Fitting an antibody to a Bacteroidota response regulatory domain

The site on this target, a response regulatory domain-containing protein from Bacteroidota, posed a mixed chemical problem. An exposed hydrophobic helix face lay between a run of aspartates and a pair of lysines, so a binder had to cover greasy side chains without stranding the charges beside them.

Target sequence: MKTIKNMTLIDDDDIFVFLTKKAIESTSLVELIRVFGNGLDAINFLKEHREDLNALPEIILLDLSMPIMDGWQFLDQFTTLAPKIDKKITIYICSSSISPSDVELAKKNNLVSDYIIKPITKEKLIDLLKNIIEEI

Starting antibody Fv: VH: QVQLVESGGGVVQPGRSLRLSCAASGFTSSNSVMHWIRQSPGKGLEWVAIIDDQRGINYYADSVKGRFTISRDNSKNTLYLQMNSLRAEDTAVYYCAKEFRTRRTLQLGYDVWGQGTTVTVSS VL: DIQMTQSPSTLSTSVGDRVTITCRASQSVLGFLAWYQQKPGKAPKLLIYKADILESGVPSRFSGSGSGTEFTLTISSLQPDDFATYYCQQRFDDFTFGQGTKLEIK

Folding the sequences together gives this model.
Amino acid sequence: MKTIKNMTLIDDDDIFVFLTKKAIESTSLVELIRVFGNGLDAINFLKEHREDLNALPEIILLDLSMPIMDGWQFLDQFTTLAPKIDKKITIYICSSSISPSDVELAKKNNLVSDYIIKPITKEKLIDLLKNIIEEI
Amino acid sequence: QVQLVESGGGVVQPGRSLRLSCAASGFTSSNSVMHWIRQSPGKGLEWVAIIDDQRGINYYADSVKGRFTISRDNSKNTLYLQMNSLRAEDTAVYYCAKEFRTRRTLQLGYDVWGQGTTVTVSS
Amino acid sequence: DIQMTQSPSTLSTSVGDRVTITCRASQSVLGFLAWYQQKPGKAPKLLIYKADILESGVPSRFSGSGSGTEFTLTISSLQPDDFATYYCQQRFDDFTFGQGTKLEIK
Repeated sequence: MKTIKNMTLIDDDDIFVFLTKKAIESTSLVELIRVFGNGLDAINFLKEHREDLNALPEIILLDLSMPIMDGWQFLDQFTTLAPKIDKKITIYICSSSISPSDVELAKKNNLVSDYIIKPITKEKLIDLLKNIIEEI
Repeated sequence: QVQLVESGGGVVQPGRSLRLSCAASGFTSSNSVMHWIRQSPGKGLEWVAIIDDQRGINYYADSVKGRFTISRDNSKNTLYLQMNSLRAEDTAVYYCAKEFRTRRTLQLGYDVWGQGTTVTVSS
Repeated sequence: DIQMTQSPSTLSTSVGDRVTITCRASQSVLGFLAWYQQKPGKAPKLLIYKADILESGVPSRFSGSGSGTEFTLTISSLQPDDFATYYCQQRFDDFTFGQGTKLEIK
């Protein structure tokens, strides 16, 4: 059975991060979970490891509202970085925002696979992970 | 006025069971992430359990996993902690606590605590 | 399991002093740290969340700093109401608390 080897959470909400990590760990579908509390630390990590395919994530769950560098600013930086990375990185926005403009901007971004409104249930998270594994 | 009131503490022998209650008023507790935290003279503050109805997840500290169950009765706006197979080291003041909530700030700490209820496990 | 170590365990101090309490994590907790104040016979009170943001109603003489594994709570000019026990709590994994720092009157 295939697994996701590397998943990254970019979110400054400690309860969301804690409960999401616990839900993921309970599935045994993900081998490594890395967390960043803002977009700047996350994008710097990706830039530093752009040639280290084992360190790079297969999936990013990205929050929009964060300090220092928000999710939209992260996506702008990642748009420049993505062509330089020889690995498919799937991005899901996971946000409490129900703003129609945020949803529309996400739909227009080719690097974003889906917009998920928080809170995400354990069942939906498992379905997401299984769909990604099937596409590998 | 947001308030939490614990009850159900007492003196019990090791191996027995006890159920704590936490009555919430001034807010709908099922819309909030809720915790149980305990405090003893020897160990200080110790997180015990978390419940998040919206995410459908309950979680427990390793020290109580398998023995304690957190639950909520929404019709009574009341949080429970069922404590089975009690041990001397479970002796503590037990608090229920509500995660901090603002319109712009994520849930990042306990802004409302009850007064606590004392559990003593002693032969 | 992330262990939180506070120092000092007890601090004798005087009104008007600048007080610094440190909290160290056994591994990175990012900025997911809260500070609480507790007075005898009462429940803890949230002072600071996300390492450096003051809770509403907390006096500006309190401040927090740090990230990763090292965190500091500072009281710039200690007031009589500040004699209490202070706890840090990491909120990255299993919500562990430090053992506490008791501020006592010198």

Nothing was measured; all structures and outcomes here came from computational prediction. Antibody residues are marked VH or VL and numbered sequentially along each chain, and unmarked residues belong to the target. Each variant was built on the template, the best design up to that point.

Variant 1. VL F32Y/F92Y added hydroxyls to two rings. VL F32 had rested against D12, D14 and V17, while VL F92 touched V35 and made a backbone hydrogen bond to K21. Carrying both mutations, the antibody was probably a much weaker binder than the template. It could not be placed reliably, so no contacts explained the loss.

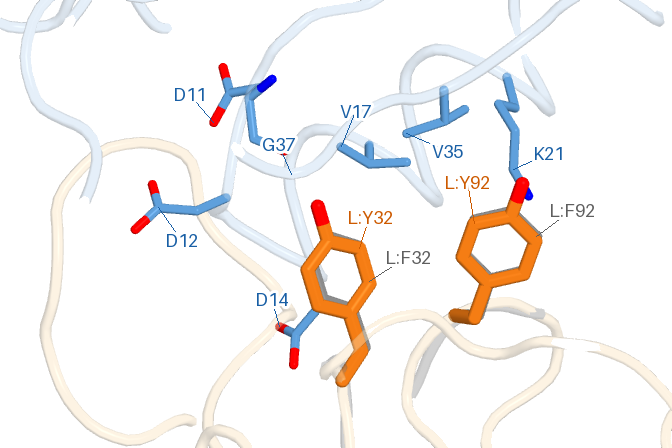
VL F32Y/F92Y overlaid on the template's pose near D12, D14, K21 and V35, with old side chains gray, new ones orange and target residues blue. Here and below, any dashes link polar atoms that lie close in one sampled model; some don't hold up in repeat predictions, and the text doesn't count them.

Variant 2. VH Y59K/VL F92L replaced the tyrosine lying against K22 and the phenylalanine at K21 and V35. On this prediction, the pair would have made binding far weaker. No dependable complex emerged, though repulsion between the new lysine and K22 was one plausible cause.

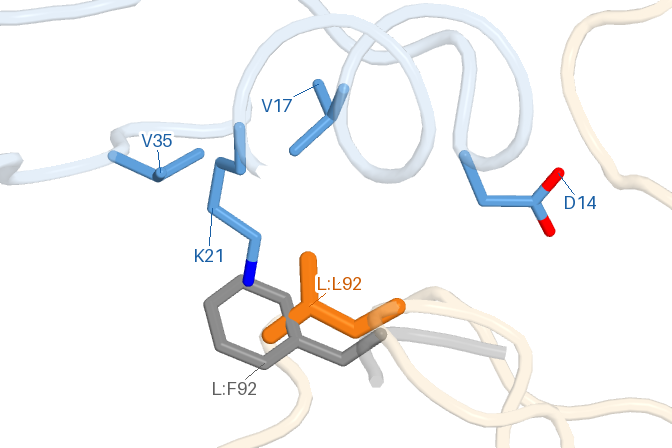
VL F92L overlaid on the template's pose beside target V17, K21 and V35.

Variant 3. VH Q107L/VL L30S changed a CDR-H3 glutamine that grazed D13, D14 and I15, and a CDR-L1 leucine that covered V35. Predicted binding deteriorated sharply, and the pose became uncertain. Leucine may have suited the acidic stretch poorly, or serine may have left V35 exposed.

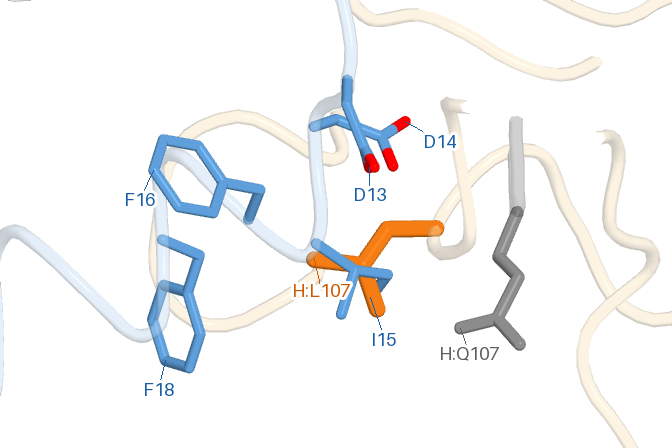
VH Q107L overlaid on the template's pose near target D13, D14 and I15.

Variant 4. VH I57M/VL R91H altered an isoleucine against L19 and an arginine salt-bridged to D14. When these entered the template, modelled binding declined steeply. VH M57 reached A23 as well as L19, and VH Y59 gained F18, but VL H91 replaced the salt bridge with a hydrogen bond. Histidine is mostly neutral, so the lost charge pairing probably outweighed the added packing.

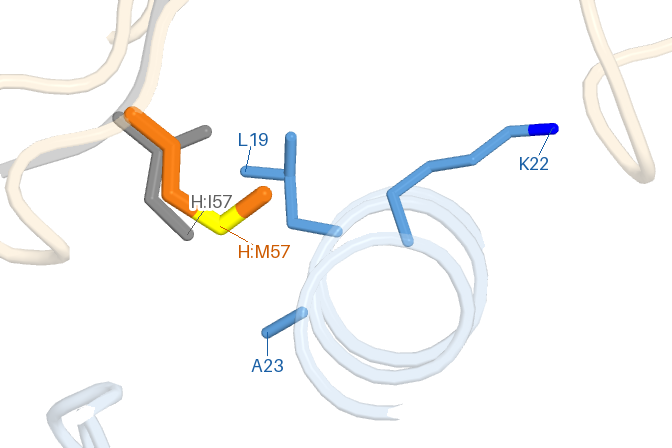
VH I57M with target L19, K22 and A23.

Variant 5. VH L106Q/L108Y replaced two CDR-H3 leucines, the first brushing D12 and D13, the second lacking a consistent contact. Once both were in the sequence, computed affinity was higher, and this design became the template. VH Q106 hydrogen-bonded to D12 and lay against D13, VH Y108 skimmed D14, and VH Y59 gained F18. An amide likely suited the carboxylates better than leucine had, although neither mutation was tested alone.

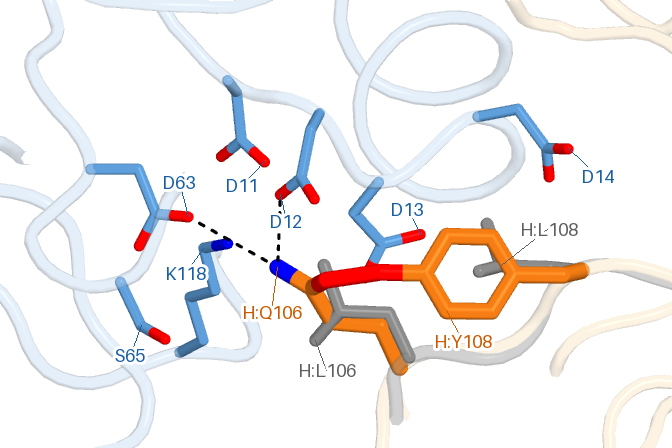
VH L106Q/L108Y with target D12, D13 and D14.

Variant 6. VL L30Y/D93N enlarged the leucine on V35 and neutralized an aspartate salt-bridged to K22. For this variant, predicted affinity fell greatly. No trustworthy pose was found, leaving the missing charge and the bulkier ring as possible causes.

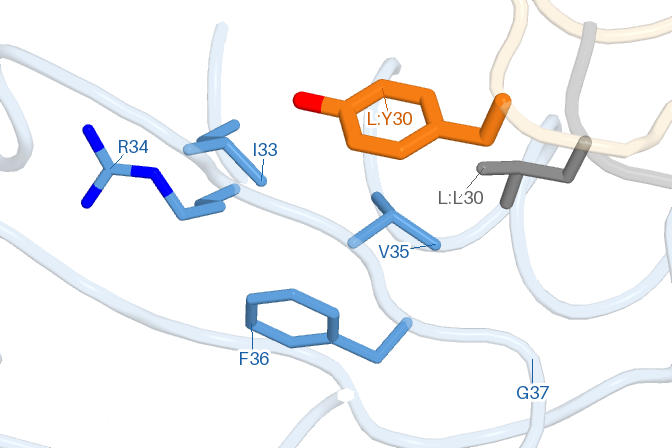
VL L30Y with target V35, F36 and G37.

Variant 7. VL L30G/F95Y removed the side chain on V35 and added a hydroxyl to the ring against I15 and F18. With these mutations, the antibody was expected to bind much more weakly. VL Y95 kept both partners, but VL G30 no longer held the target, and VH Q106 lost its packing on D13. Although VL F32 picked up V35, the missing leucine or a hydroxyl in nonpolar surroundings may have been costly.

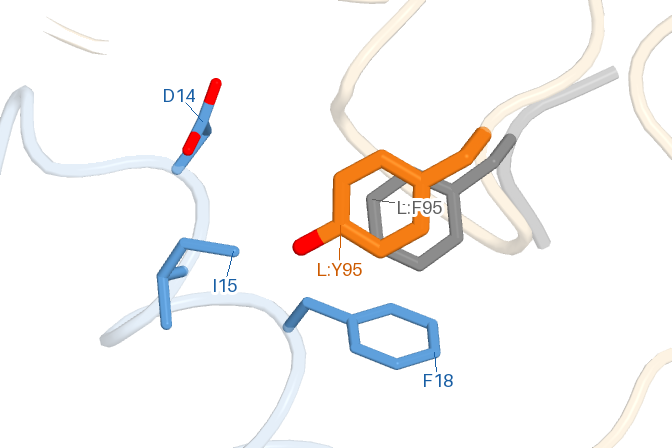
VL F95Y with target D14, I15 and F18.

Variant 8. VH R104Y/VL F92V changed an arginine lightly touching S96 and I98, and the phenylalanine at K21 and V35. The prediction made binding far weaker. VH Y104 found no lasting partner, and VL V92 merely brushed F18 and K21, giving up V35 and the hydrogen bond. Valine was probably too short, and closer contact between VH Y108 and D14 did not compensate.

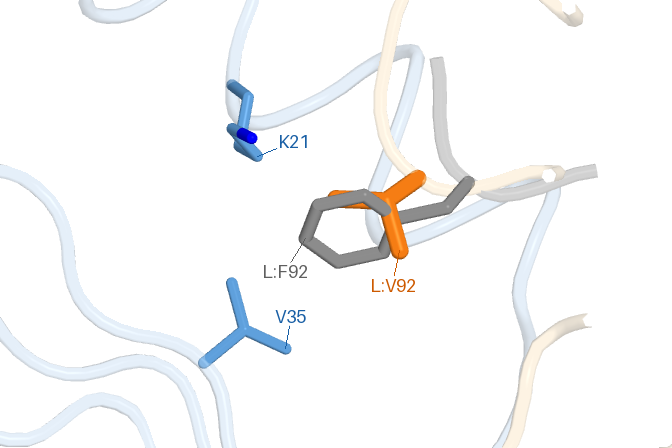
VL F92V with target K21 and V35.

Variant 9. VH Q106T/VL F92Y shortened the glutamine at D12 and D13 and again changed the ring at K21 and V35. Modelled binding deteriorated relative to the template. VL Y92 preserved both contacts, whereas VH T106 kept D13 but lost the hydrogen bond to D12. This suggested that glutamine's reach mattered, though a cost from the tyrosine could not be excluded.

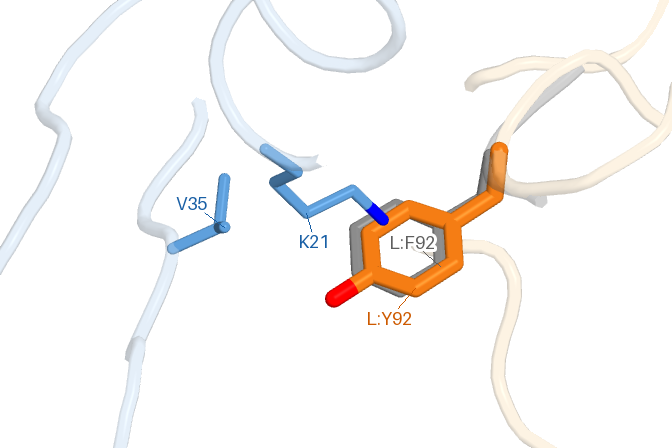
VL F92Y with target K21 and V35.

Variant 10. VH Y108G/VL L30D removed the tyrosine skimming D14 and made the leucine on V35 acidic. When they were introduced, predicted binding declined heavily. VH G108 still grazed D14, while VL D30 hydrogen-bonded to the G37 backbone but sat near D41. Among other shifts, VH E99 approached D14 and VL D93 lost its salt bridge to K22. The two pairs of like charges probably cost more than the hydrogen bond returned.

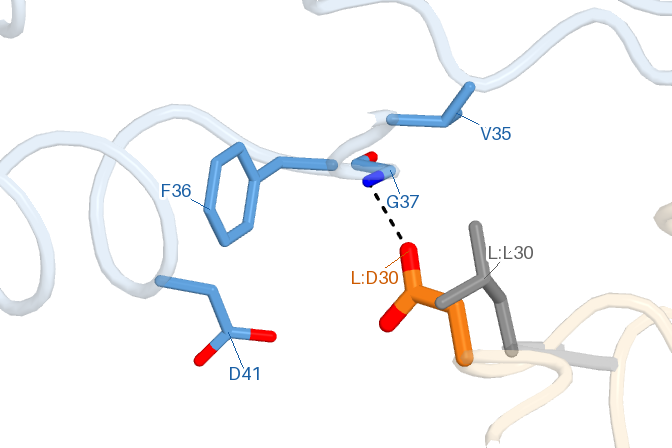
VL L30D with target V35, G37 and D41.

Variant 11. VH D52G/F100D replaced an aspartate against L19 and a phenylalanine with no regular target contact. With both in place, computed affinity was far lower and the pose unresolved. Glycine may have left a gap at L19, or the new charge may have disturbed CDR-H3, since a residue can shape a loop without touching the target.

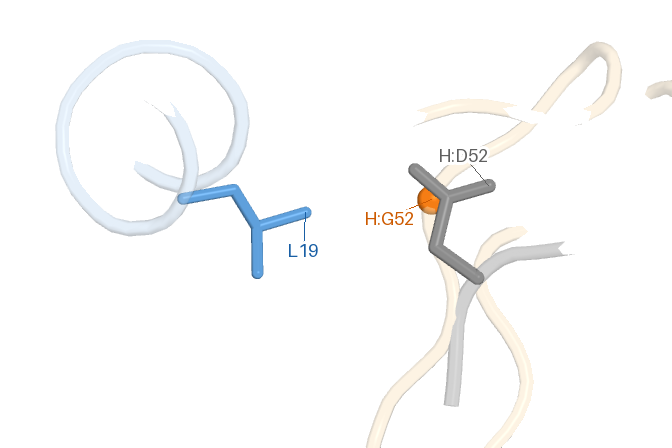
VH D52G with target L19.

Variant 12. VH H35V/VL F32H changed a histidine just reaching I15 and the ring across D12, D14 and V17. For this pair, expected affinity dropped sharply. The complex was too uncertain to interpret, though the smaller, more polar VL H32 may have packed less well than phenylalanine.

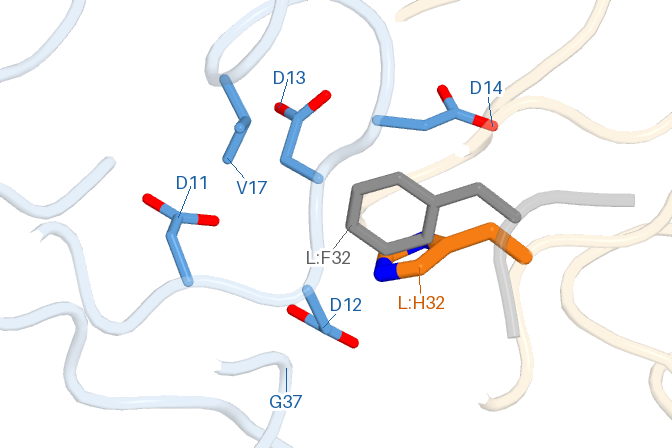
VL F32H with target D12, D14 and V17.

Variant 13. VH V33Q/VL D93G replaced the valine on I15 and the aspartate paired with K22. Carrying these, the antibody was predicted to be a much weaker binder, with no reliable placement. Glycine cannot form a side-chain salt bridge, and glutamine may have been too long and polar beside I15.

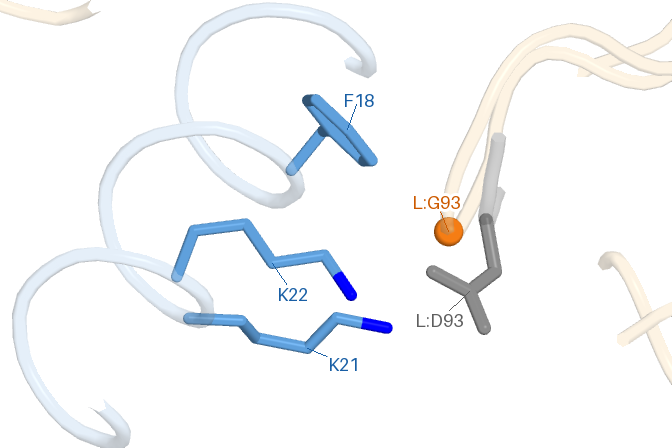
VL D93G overlaid on the template's pose near target F18, K21 and K22.

Variant 14. VH D52L/VL D93G exchanged the aspartate against L19 for leucine and again removed the partner of K22. On this prediction, binding would have been weaker. VH L52 stayed on L19, while VL G93 only grazed F18. VH I50 shifted from L19 to F18, and VH R55 lost L19 and P119. The missing salt bridge and disturbed CDR-H2 packing could both have contributed.

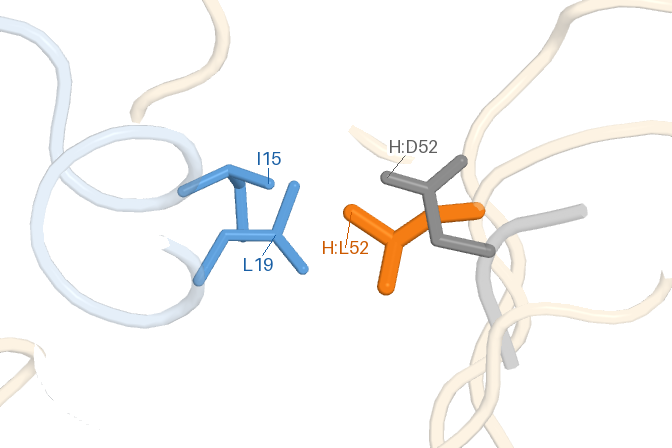
VH D52L with target I15 and L19.

Variant 15. VH V33N/I50D put polar side chains where valine had met I15 and isoleucine had met L19. Computed binding deteriorated severely, and no credible pose remained. A likely reason was the cost of stripping water from an amide and a carboxylate against a surface offering no hydrogen bonds in return.

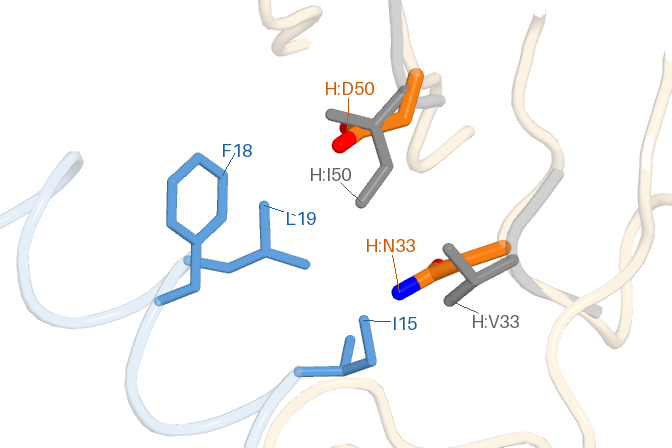
VH V33N/I50D overlaid on the template's pose near target I15, F18 and L19.

Variant 16. VL L30F/F32H changed the CDR-L1 leucine on V35 and the ring over D12, D14 and V17. When both entered the template, modelled binding declined greatly. As in the other variants that replaced VL F32, the pose was uncertain, hinting that this phenylalanine mattered, although it was never changed alone.

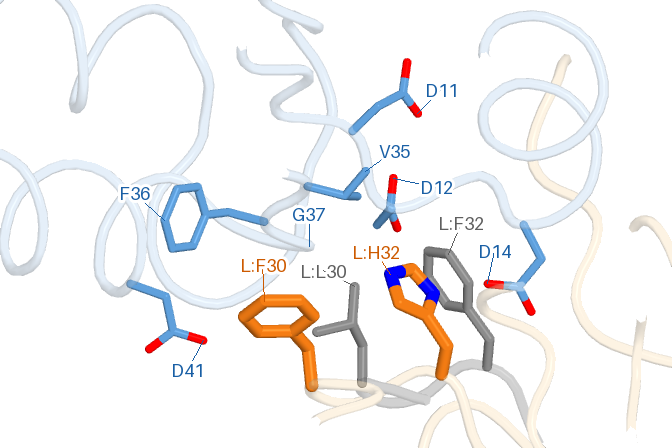
VL L30F/F32H with target D12, D14, V35 and F36.

Variant 17. VH R55L/VL I53T replaced an arginine lying against F16, L19 and P119, and a CDR-L2 isoleucine without a persistent contact. Once they were in the sequence, predicted affinity was higher, and both were kept. VH L55 nestled among L19, A23, I120 and T121, while VL T53 stayed out of contact. VH I50 gained F18 and VH I57 gained K22 and A23, though VL F92 lost its hydrogen bond to K21. Leucine probably fitted this largely nonpolar patch better than arginine, but an indirect effect of the threonine remained possible.

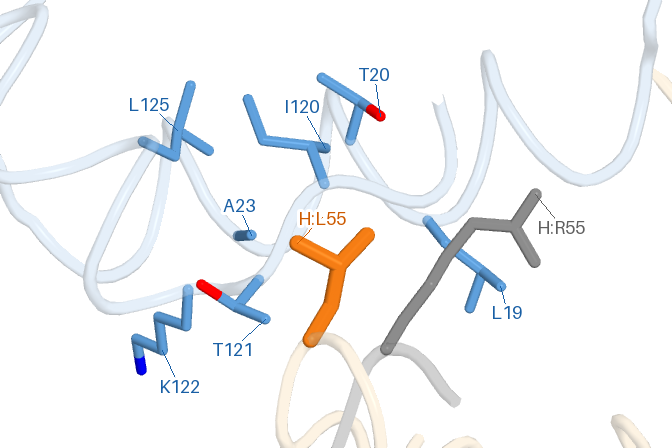
VH R55L with target L19, A23, I120 and T121.

The best design combined VH R55L/L106Q/L108Y with VL I53T and was predicted to bind far better than the starting antibody.

Final sequence: VH: QVQLVESGGGVVQPGRSLRLSCAASGFTSSNSVMHWIRQSPGKGLEWVAIIDDQLGINYYADSVKGRFTISRDNSKNTLYLQMNSLRAEDTAVYYCAKEFRTRRTQQYGYDVWGQGTTVTVSS VL: DIQMTQSPSTLSTSVGDRVTITCRASQSVLGFLAWYQQKPGKAPKLLIYKADTLESGVPSRFSGSGSGTEFTLTISSLQPDDFATYYCQQRFDDFTFGQGTKLEIK

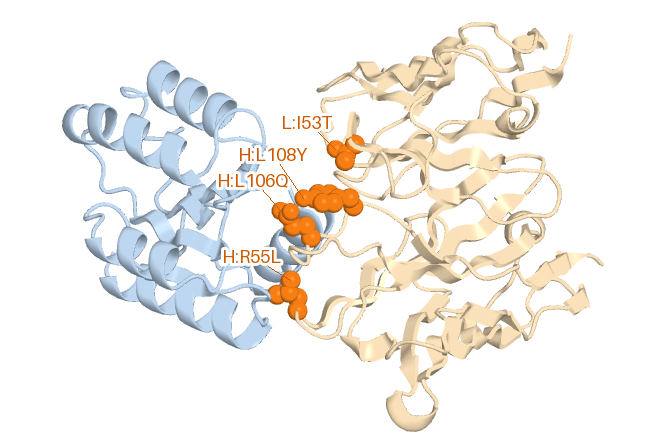
The final complex, with the target pale blue, the antibody pale orange and side chains differing from the start as orange spheres.

The predictions favored nonpolar cover for the target's helix face: VH V33 and VL F95 on I15, VH I50 and VH Y59 on F18, and VH L55 and VH I57 around L19 and A23. Alongside it, they preferred VL L30 and VL F92 against V35, and VL F32 across D12, D14 and V17.

At the charged edges, they favored complementary partners: VL R91 for D14, VL D93 for K22, and a hydrogen-bond donor with the reach of VH Q106 for D12, which also paired with the unchanged VL K50. Because mutations always came in pairs, these individual preferences remained inferences. Taken together, the predictions argued against removing those salt bridges, placing acids near the target's aspartates, shrinking the side chains on V35, or pressing polar groups against I15, F18 and L19.